The target, a FabA-like domain protein from Desulfovibrio: MMPPLEAVLRFPGHASLLADHFPGAPRVPGSCLLEAMRRAVEEAFPSRRVCAVRRARFRHFVLPDSDLLCRMEPGDRGDALPSEVRCRLLHGDACLAEAVFSLE

The starting binder, a nanobody: EVQLLESGGGEVQPGGSLRLSCAASGFTFSSSQISWYRQAPGKQREWVSVILISGSIEYAESVKGRFTISRDNAKNTLYLQMSSLRAEDTAVYYCAKAELSNRTPTYYWGQGTLVTVKP

Modelled complex:
Amino acid sequence: MMPPLEAVLRFPGHASLLADHFPGAPRVPGSCLLEAMRRAVEEAFPSRRVCAVRRARFRHFVLPDSDLLCRMEPGDRGDALPSEVRCRLLHGDACLAEAVFSLE
Amino acid sequence: EVQLLESGGGEVQPGGSLRLSCAASGFTFSSSQISWYRQAPGKQREWVSVILISGSIEYAESVKGRFTISRDNAKNTLYLQMSSLRAEDTAVYYCAKAELSNRTPTYYWGQGTLVTVKP
């Protein structure tokens, strides 16, 4: 059974993409959060690829320039490489977003 | 250079207790993901317990309630308090550091310390 892993994610507040989407009050779009979590999963389990997003929930707006933790929890039984990974994007005690990825 | 050195292994009777230590150097200990693994004779190395970057603690199901992981950041030392030991806990115990900051997991391992549970 694989242990959980954590990676640190950060979204710079002055990135032109964020300024274009939310001028004056920038927030990180949910699609950016999902892509960052997907990349973290593929980096943590490099012999695998994400083939699907089974579930995604965006609970709170994510402000730029915060250090966020991406907690990756392999969800499968056994000692083999995981076929699913649950990710939660955390800031302190708050879960800002979560997703479940299928791996192949 | 990352260095991990386990100690505290030995012989113990079933139901007994041991505390393992892992002296760490060459990295920022307080902000690292550090874990215990074990390898029994003829078996694959298996995960035992981890302190995540957040400070959150997780245990393999086989040791929950019997083992306690902790760390002393002032001494750069990781601990594993083992209690209610069973014959199946006999293994070489390894301290491991996962390097996730380069976006590719790399594990650094200590030499291991032997725990033998024997009547």

The site pairs the target's N-terminal stretch, where P3 and P4 lead into a strand carrying L5 and E6, with a helix bearing E43 and A44. The nanobody's CDR2 lies against target P4, E6 and R71, its framework W47 covers the two prolines, and CDR1 and CDR3 meet target L5, with CDR3 extending to the helix. Residues are numbered sequentially along each chain, not by an antibody scheme. Every structure and outcome here is computed rather than measured.

The first mutant changes L to K at position 52, in CDR2. One would expect it to bind more weakly than the starting design. The leucine rests against target P4, E6 and R71, while the lysine version has no reliable bound structure. A charged side chain probably replaces that nonpolar packing poorly.

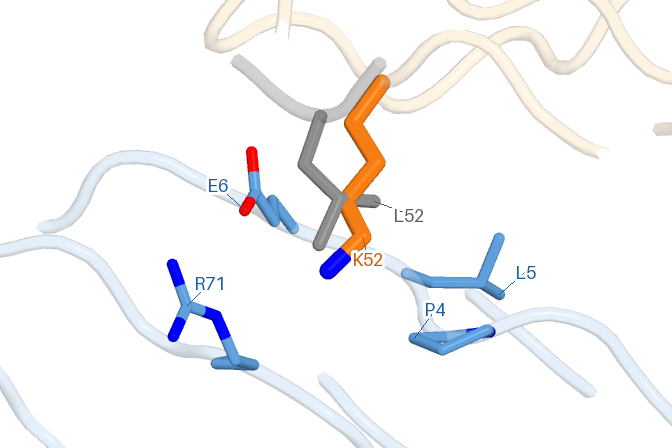
L to K at position 52 beside target P4, L5, E6 and R71, with the old side chain gray, the new one orange and target residues blue. Only one of the repeated predictions is pictured each time, with dashes for its possible hydrogen bonds; the text follows the consensus of the predictions, so the two can differ.

The short version for S to I at position 54, also in CDR2: likely worse binding. Serine hydrogen bonds to target E6 through both backbone and side chain. Isoleucine is bulkier and has no hydroxyl, which may be why no convincing complex emerges.

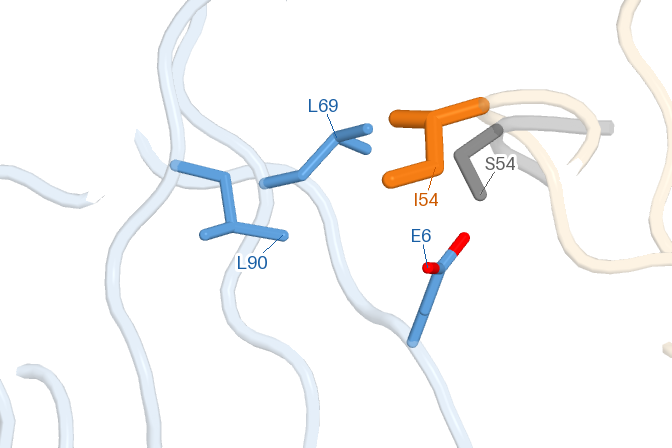
S to I at position 54, with target E6, L69 and L90.

Combining L to F at position 52 with I to T at position 57 likely disfavors complex formation. The model cannot place this mutant with confidence. Binder I57 has no steady contact, so suspicion falls on the larger ring at 52, but the two effects cannot be separated.

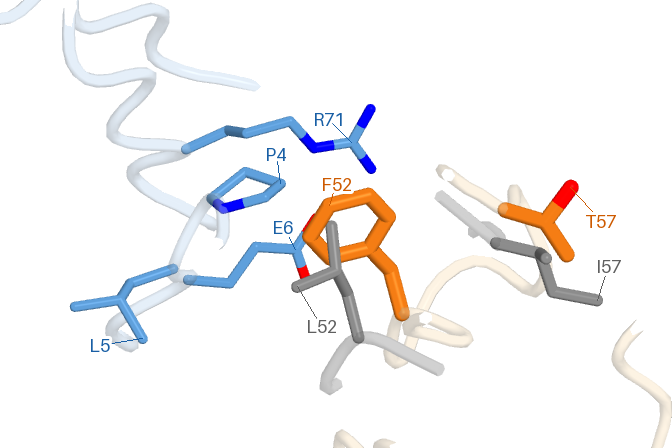
L to F at position 52 and I to T at position 57, with target P4, L5, E6 and R71.

Carrying L to D at position 52 and R to H at position 103, in CDR3, the binder is predicted to attach less firmly. Its R103 only grazes target E43, whereas aspartate at 52 would trade leucine's packing for a negative charge near target E6. That is a plausible cause, though the substitutions come together and the bound structure is uncertain.

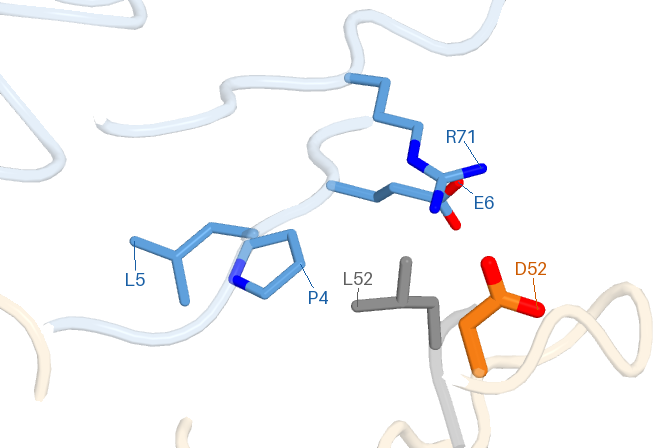
L to D at position 52, overlaid on the earlier pose, with target P4, L5, E6 and R71.

In predicted binding, the mutant with A to F at position 98, in CDR3, is greatly improved over the start. Alanine makes no steady contact, but phenylalanine reaches target L5, and binder L100 now leans on target E43. The added packing apparently outweighs two costs: binder E58 loses its salt bridge to target R71, and binder R103 approaches the like-charged target R39. This becomes the best design so far.

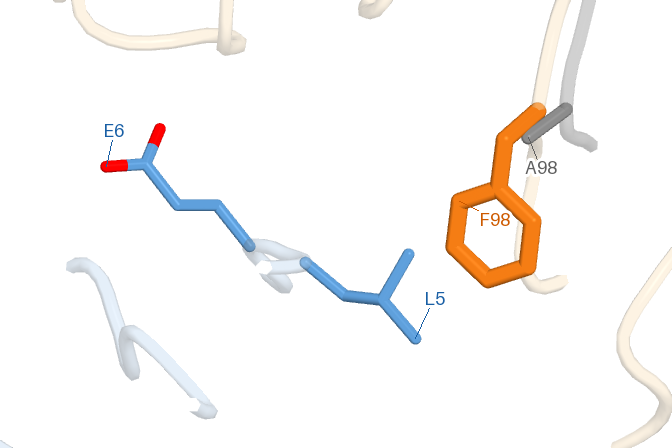
A to F at position 98, with target L5 and E6.

With Q to V at position 33, in CDR1, one would expect tighter binding than in the best design so far. Glutamine hydrogen bonds to the backbone of target P4 and E6 and touches L5; valine simply sits against L5 and E6. Binder F98 gains target A44 and M72, and binder I53 gains target A7, suggesting that a compact side chain lets its neighbors settle in. Binder L52 and S56 lose their hold on target R71, but the like-charge pairing goes too. V33 is kept.

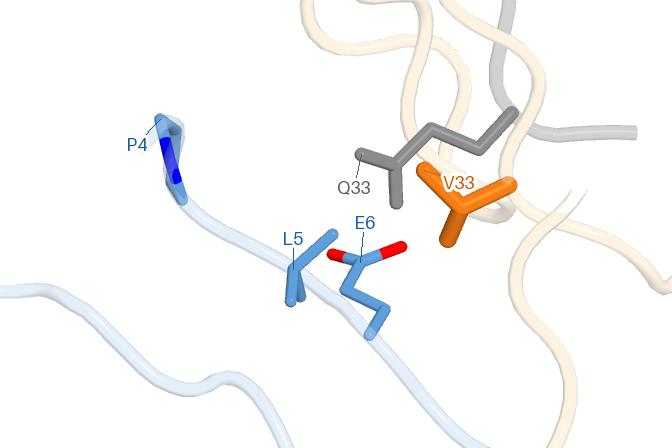
Q to V at position 33, with target P4, L5 and E6.

The short version for S to T at position 56, in CDR2, plus Y to W at position 107, in CDR3: likely better binding. Either residue at 56 only brushes target R71. At 107, both rings hydrogen bond to the backbone of target A44, but tyrosine lies against A44, while the larger tryptophan spans target L5 and P46. The contacts point to tryptophan, although no mutant isolates it. Both substitutions carry forward.

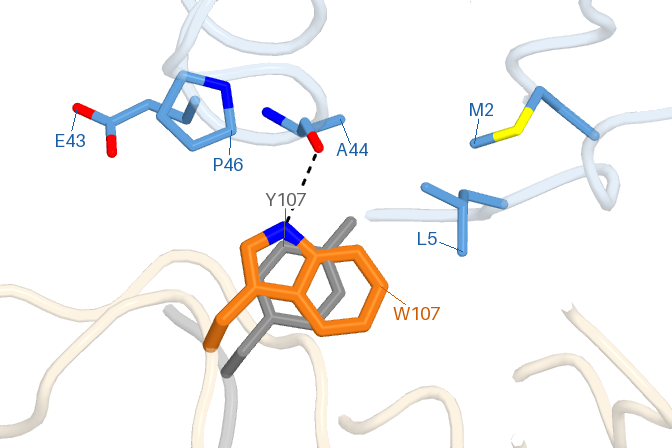
Y to W at position 107, with target M2, L5, E43, A44 and P46.

V to A at position 33 likely disfavors complex formation, and strongly. Valine contacts target L5 and E6, while alanine hardly reaches E6. Binder F98 also slips off target L5, and binder T106 loses a hydrogen bond to target E43. Valine's bulk seems to support the packing around it.

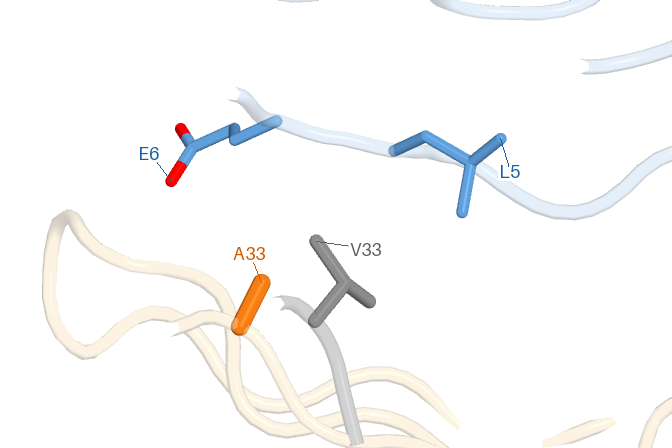
V to A at position 33, with target L5 and E6.

Carrying S to D at position 54, the binder is expected to attach far less firmly. In the best design so far, this serine hydrogen bonds to target E6 and R71. Aspartate might suit the arginine, but it would face the glutamate with a like charge and no hydroxyl to donate. No dependable complex is modelled.

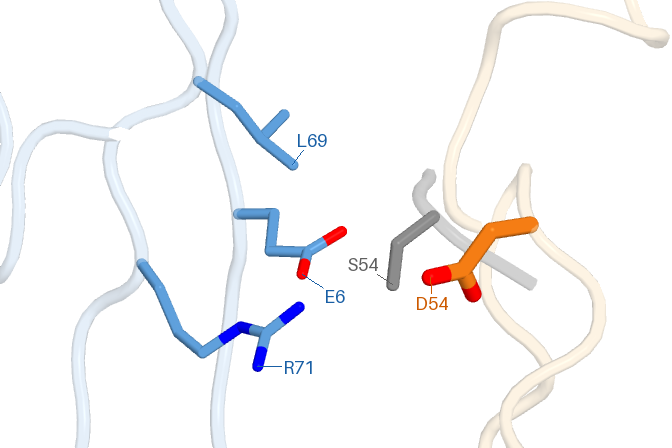
S to D at position 54, overlaid on the earlier pose, with target E6, L69 and R71.

Predicted binding is badly impaired by E to I at position 58, in CDR2. The glutamate lies against target P4, and the mutant finds no clear placement. Isoleucine could in principle pack against proline too, so the contacts do not explain this result.

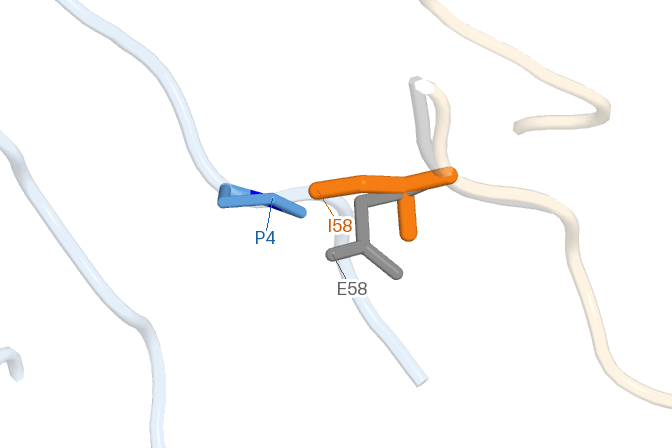
E to I at position 58, overlaid on the earlier pose, with target P4.

One would expect V to Y at position 50, in CDR2, to weaken binding greatly. Valine already touches target P4, as do binder W47, L52 and E58. There is probably no room for a tyrosine ring, though the mutant yields no trustworthy structure to check.

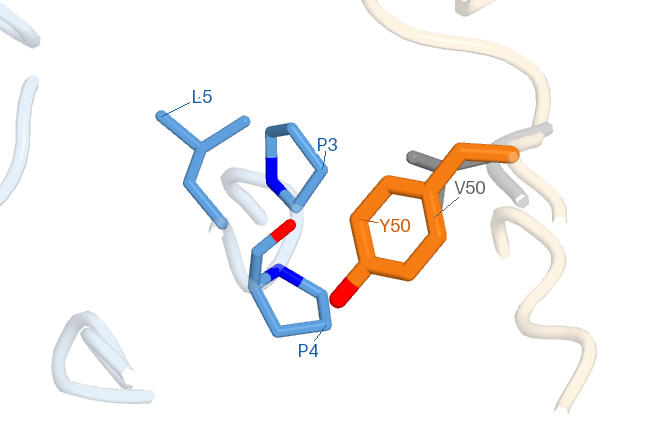
V to Y at position 50, overlaid on the earlier pose, with target P3, P4 and L5.

The short version for L to F at position 100, in CDR3: likely little change in binding. Leucine covers target A7, A40 and E43. Phenylalanine adds target L9 and R39, but binder F98 loses target L5, so gain and loss may cancel. Touching more residues need not mean a better fit, and leucine stays.

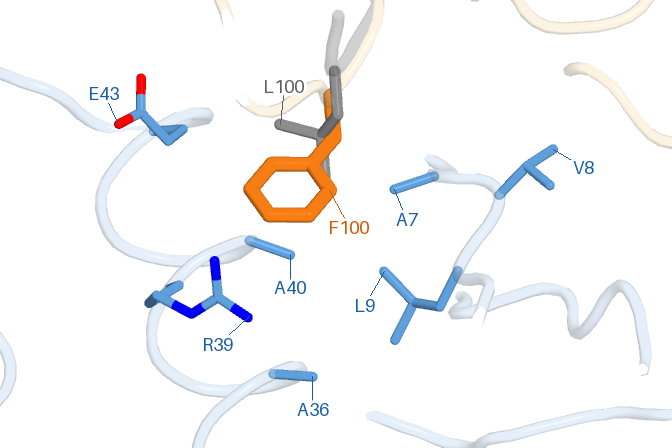
L to F at position 100, with target A7, L9, R39, A40 and E43.

F to Y at position 98 likely disfavors complex formation by a wide margin. Tyrosine keeps the contacts with target L5, A44 and M72, adds E43, and even hydrogen bonds to the backbone of A40 and A44. The contacts alone do not account for the drop. Perhaps burying a hydroxyl in this nonpolar patch costs more than those bonds repay.

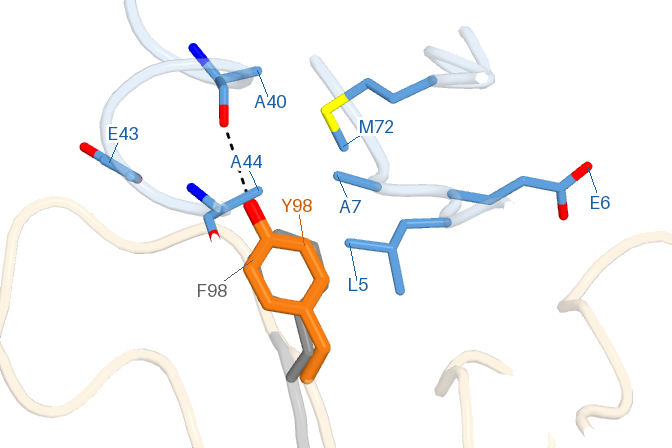
F to Y at position 98, with target L5, A40, E43, A44 and M72.

Carrying E to D at position 58, the binder is predicted to hold on far less firmly. Aspartate keeps the charge but is one carbon shorter, and its complex is poorly defined. Since isoleucine also fares badly, the spot beside target P4 may need glutamate's particular combination of reach and polarity.

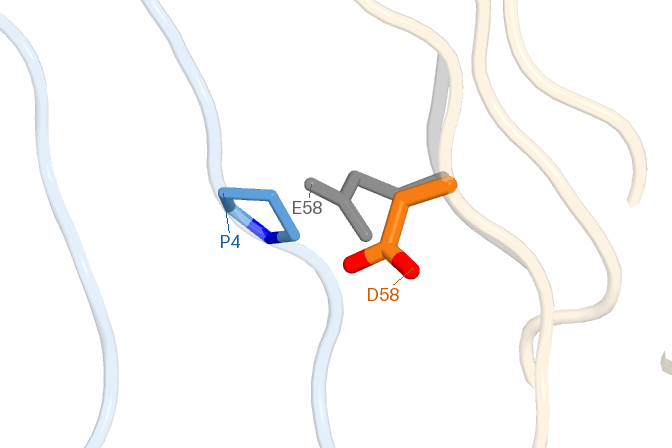
E to D at position 58, overlaid on the earlier pose, with target P4.

With V to E at position 33 and W to Y at position 107, computed binding is severely impaired. Glutamate keeps target L5 and hydrogen bonds to the E6 backbone, much as glutamine did, while binder I53 and F98 lose target A7 and A44, respectively. Tyrosine merely skims target L5, giving up P46 and the bond to A44. A new salt bridge from binder R103 to target E43 evidently cannot compensate. Either substitution, or both, could be responsible.

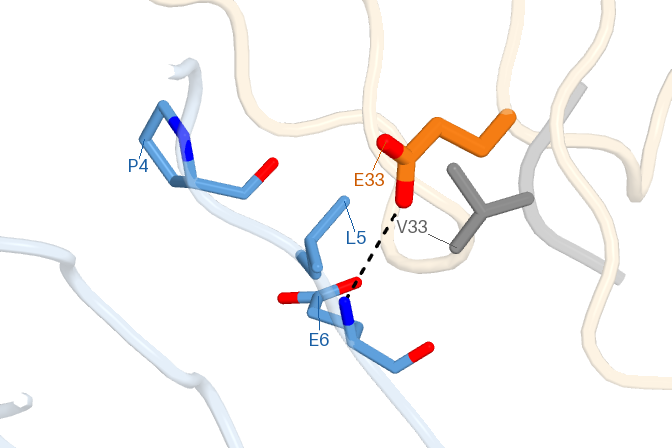
V to E at position 33, with target P4, L5 and E6.

For L to A at position 52, one would expect far weaker binding. Leucine now stretches across target P4, L5 and E6, and with alanine no credible complex appears. Alanine adds neither charge nor bulk, which suggests that the leucine's packing itself matters.

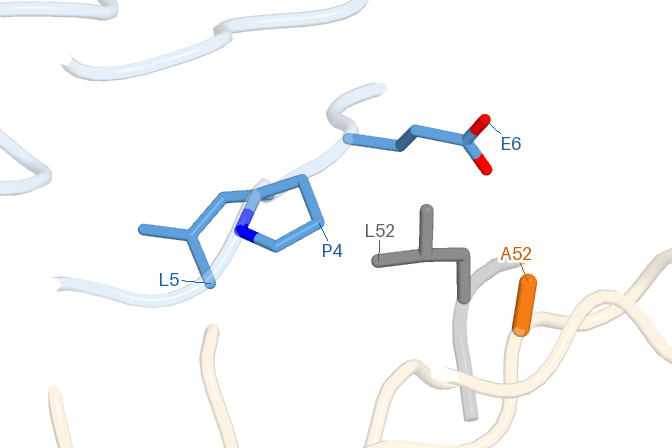
L to A at position 52, overlaid on the earlier pose, with target P4, L5 and E6.

F to I at position 98 likely makes complex formation much less favorable. Phenylalanine bridges target L5, A44 and M72, whereas the isoleucine mutant cannot be reliably positioned. Being hydrophobic seems insufficient here without the ring's reach and flat shape.

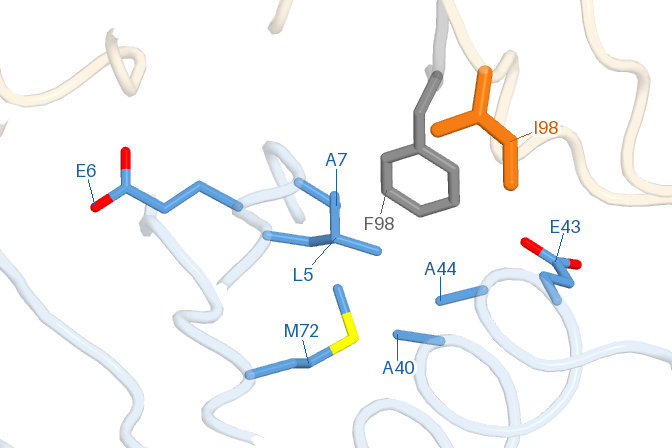
F to I at position 98, with target L5, A40, E43, A44 and M72.

The best design overall combines Q to V at position 33, S to T at position 56, A to F at position 98 and Y to W at position 107. It is predicted to bind far better than the start, with moderate confidence in the modelled interface.

Its sequence: EVQLLESGGGEVQPGGSLRLSCAASGFTFSSSVISWYRQAPGKQREWVSVILISGTIEYAESVKGRFTISRDNAKNTLYLQMSSLRAEDTAVYYCAKFELSNRTPTWYWGQGTLVTVKP

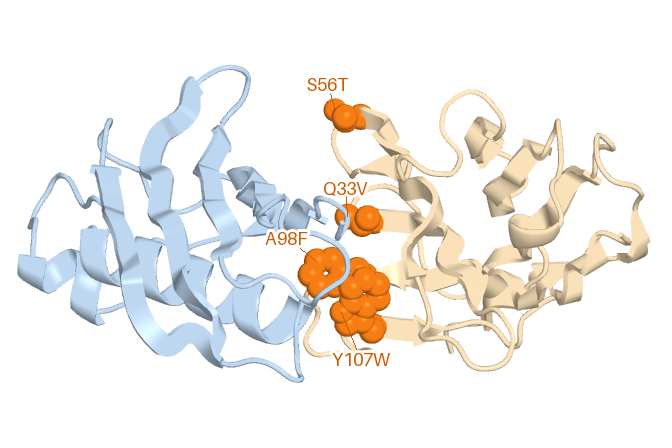
The whole final complex, with the target pale blue, the binder pale orange and side chains that differ from the start as orange spheres.

The predictions favor a binder that surrounds target L5 with closely fitted nonpolar side chains: valine at 33, leucine at 52, phenylalanine at 98 and, on evidence from paired substitutions only, tryptophan at 107. They also favor a polar grip on target E6, supplied by the backbone of binder I53 and S54 and by the serine's hydroxyl. Around target P4, they prefer a small valine at 50 and a full-length glutamate at 58, alongside the untested W47. Binder position 100 accepts either leucine or phenylalanine.

The substitutions to avoid, by the same predictions, are those that put a charge at 52, shrink 33 or 52, bring a large ring to 50, or swap in isoleucine or aspartate at 54 or 58. At position 98, even a relative as close as tyrosine is strongly disfavored.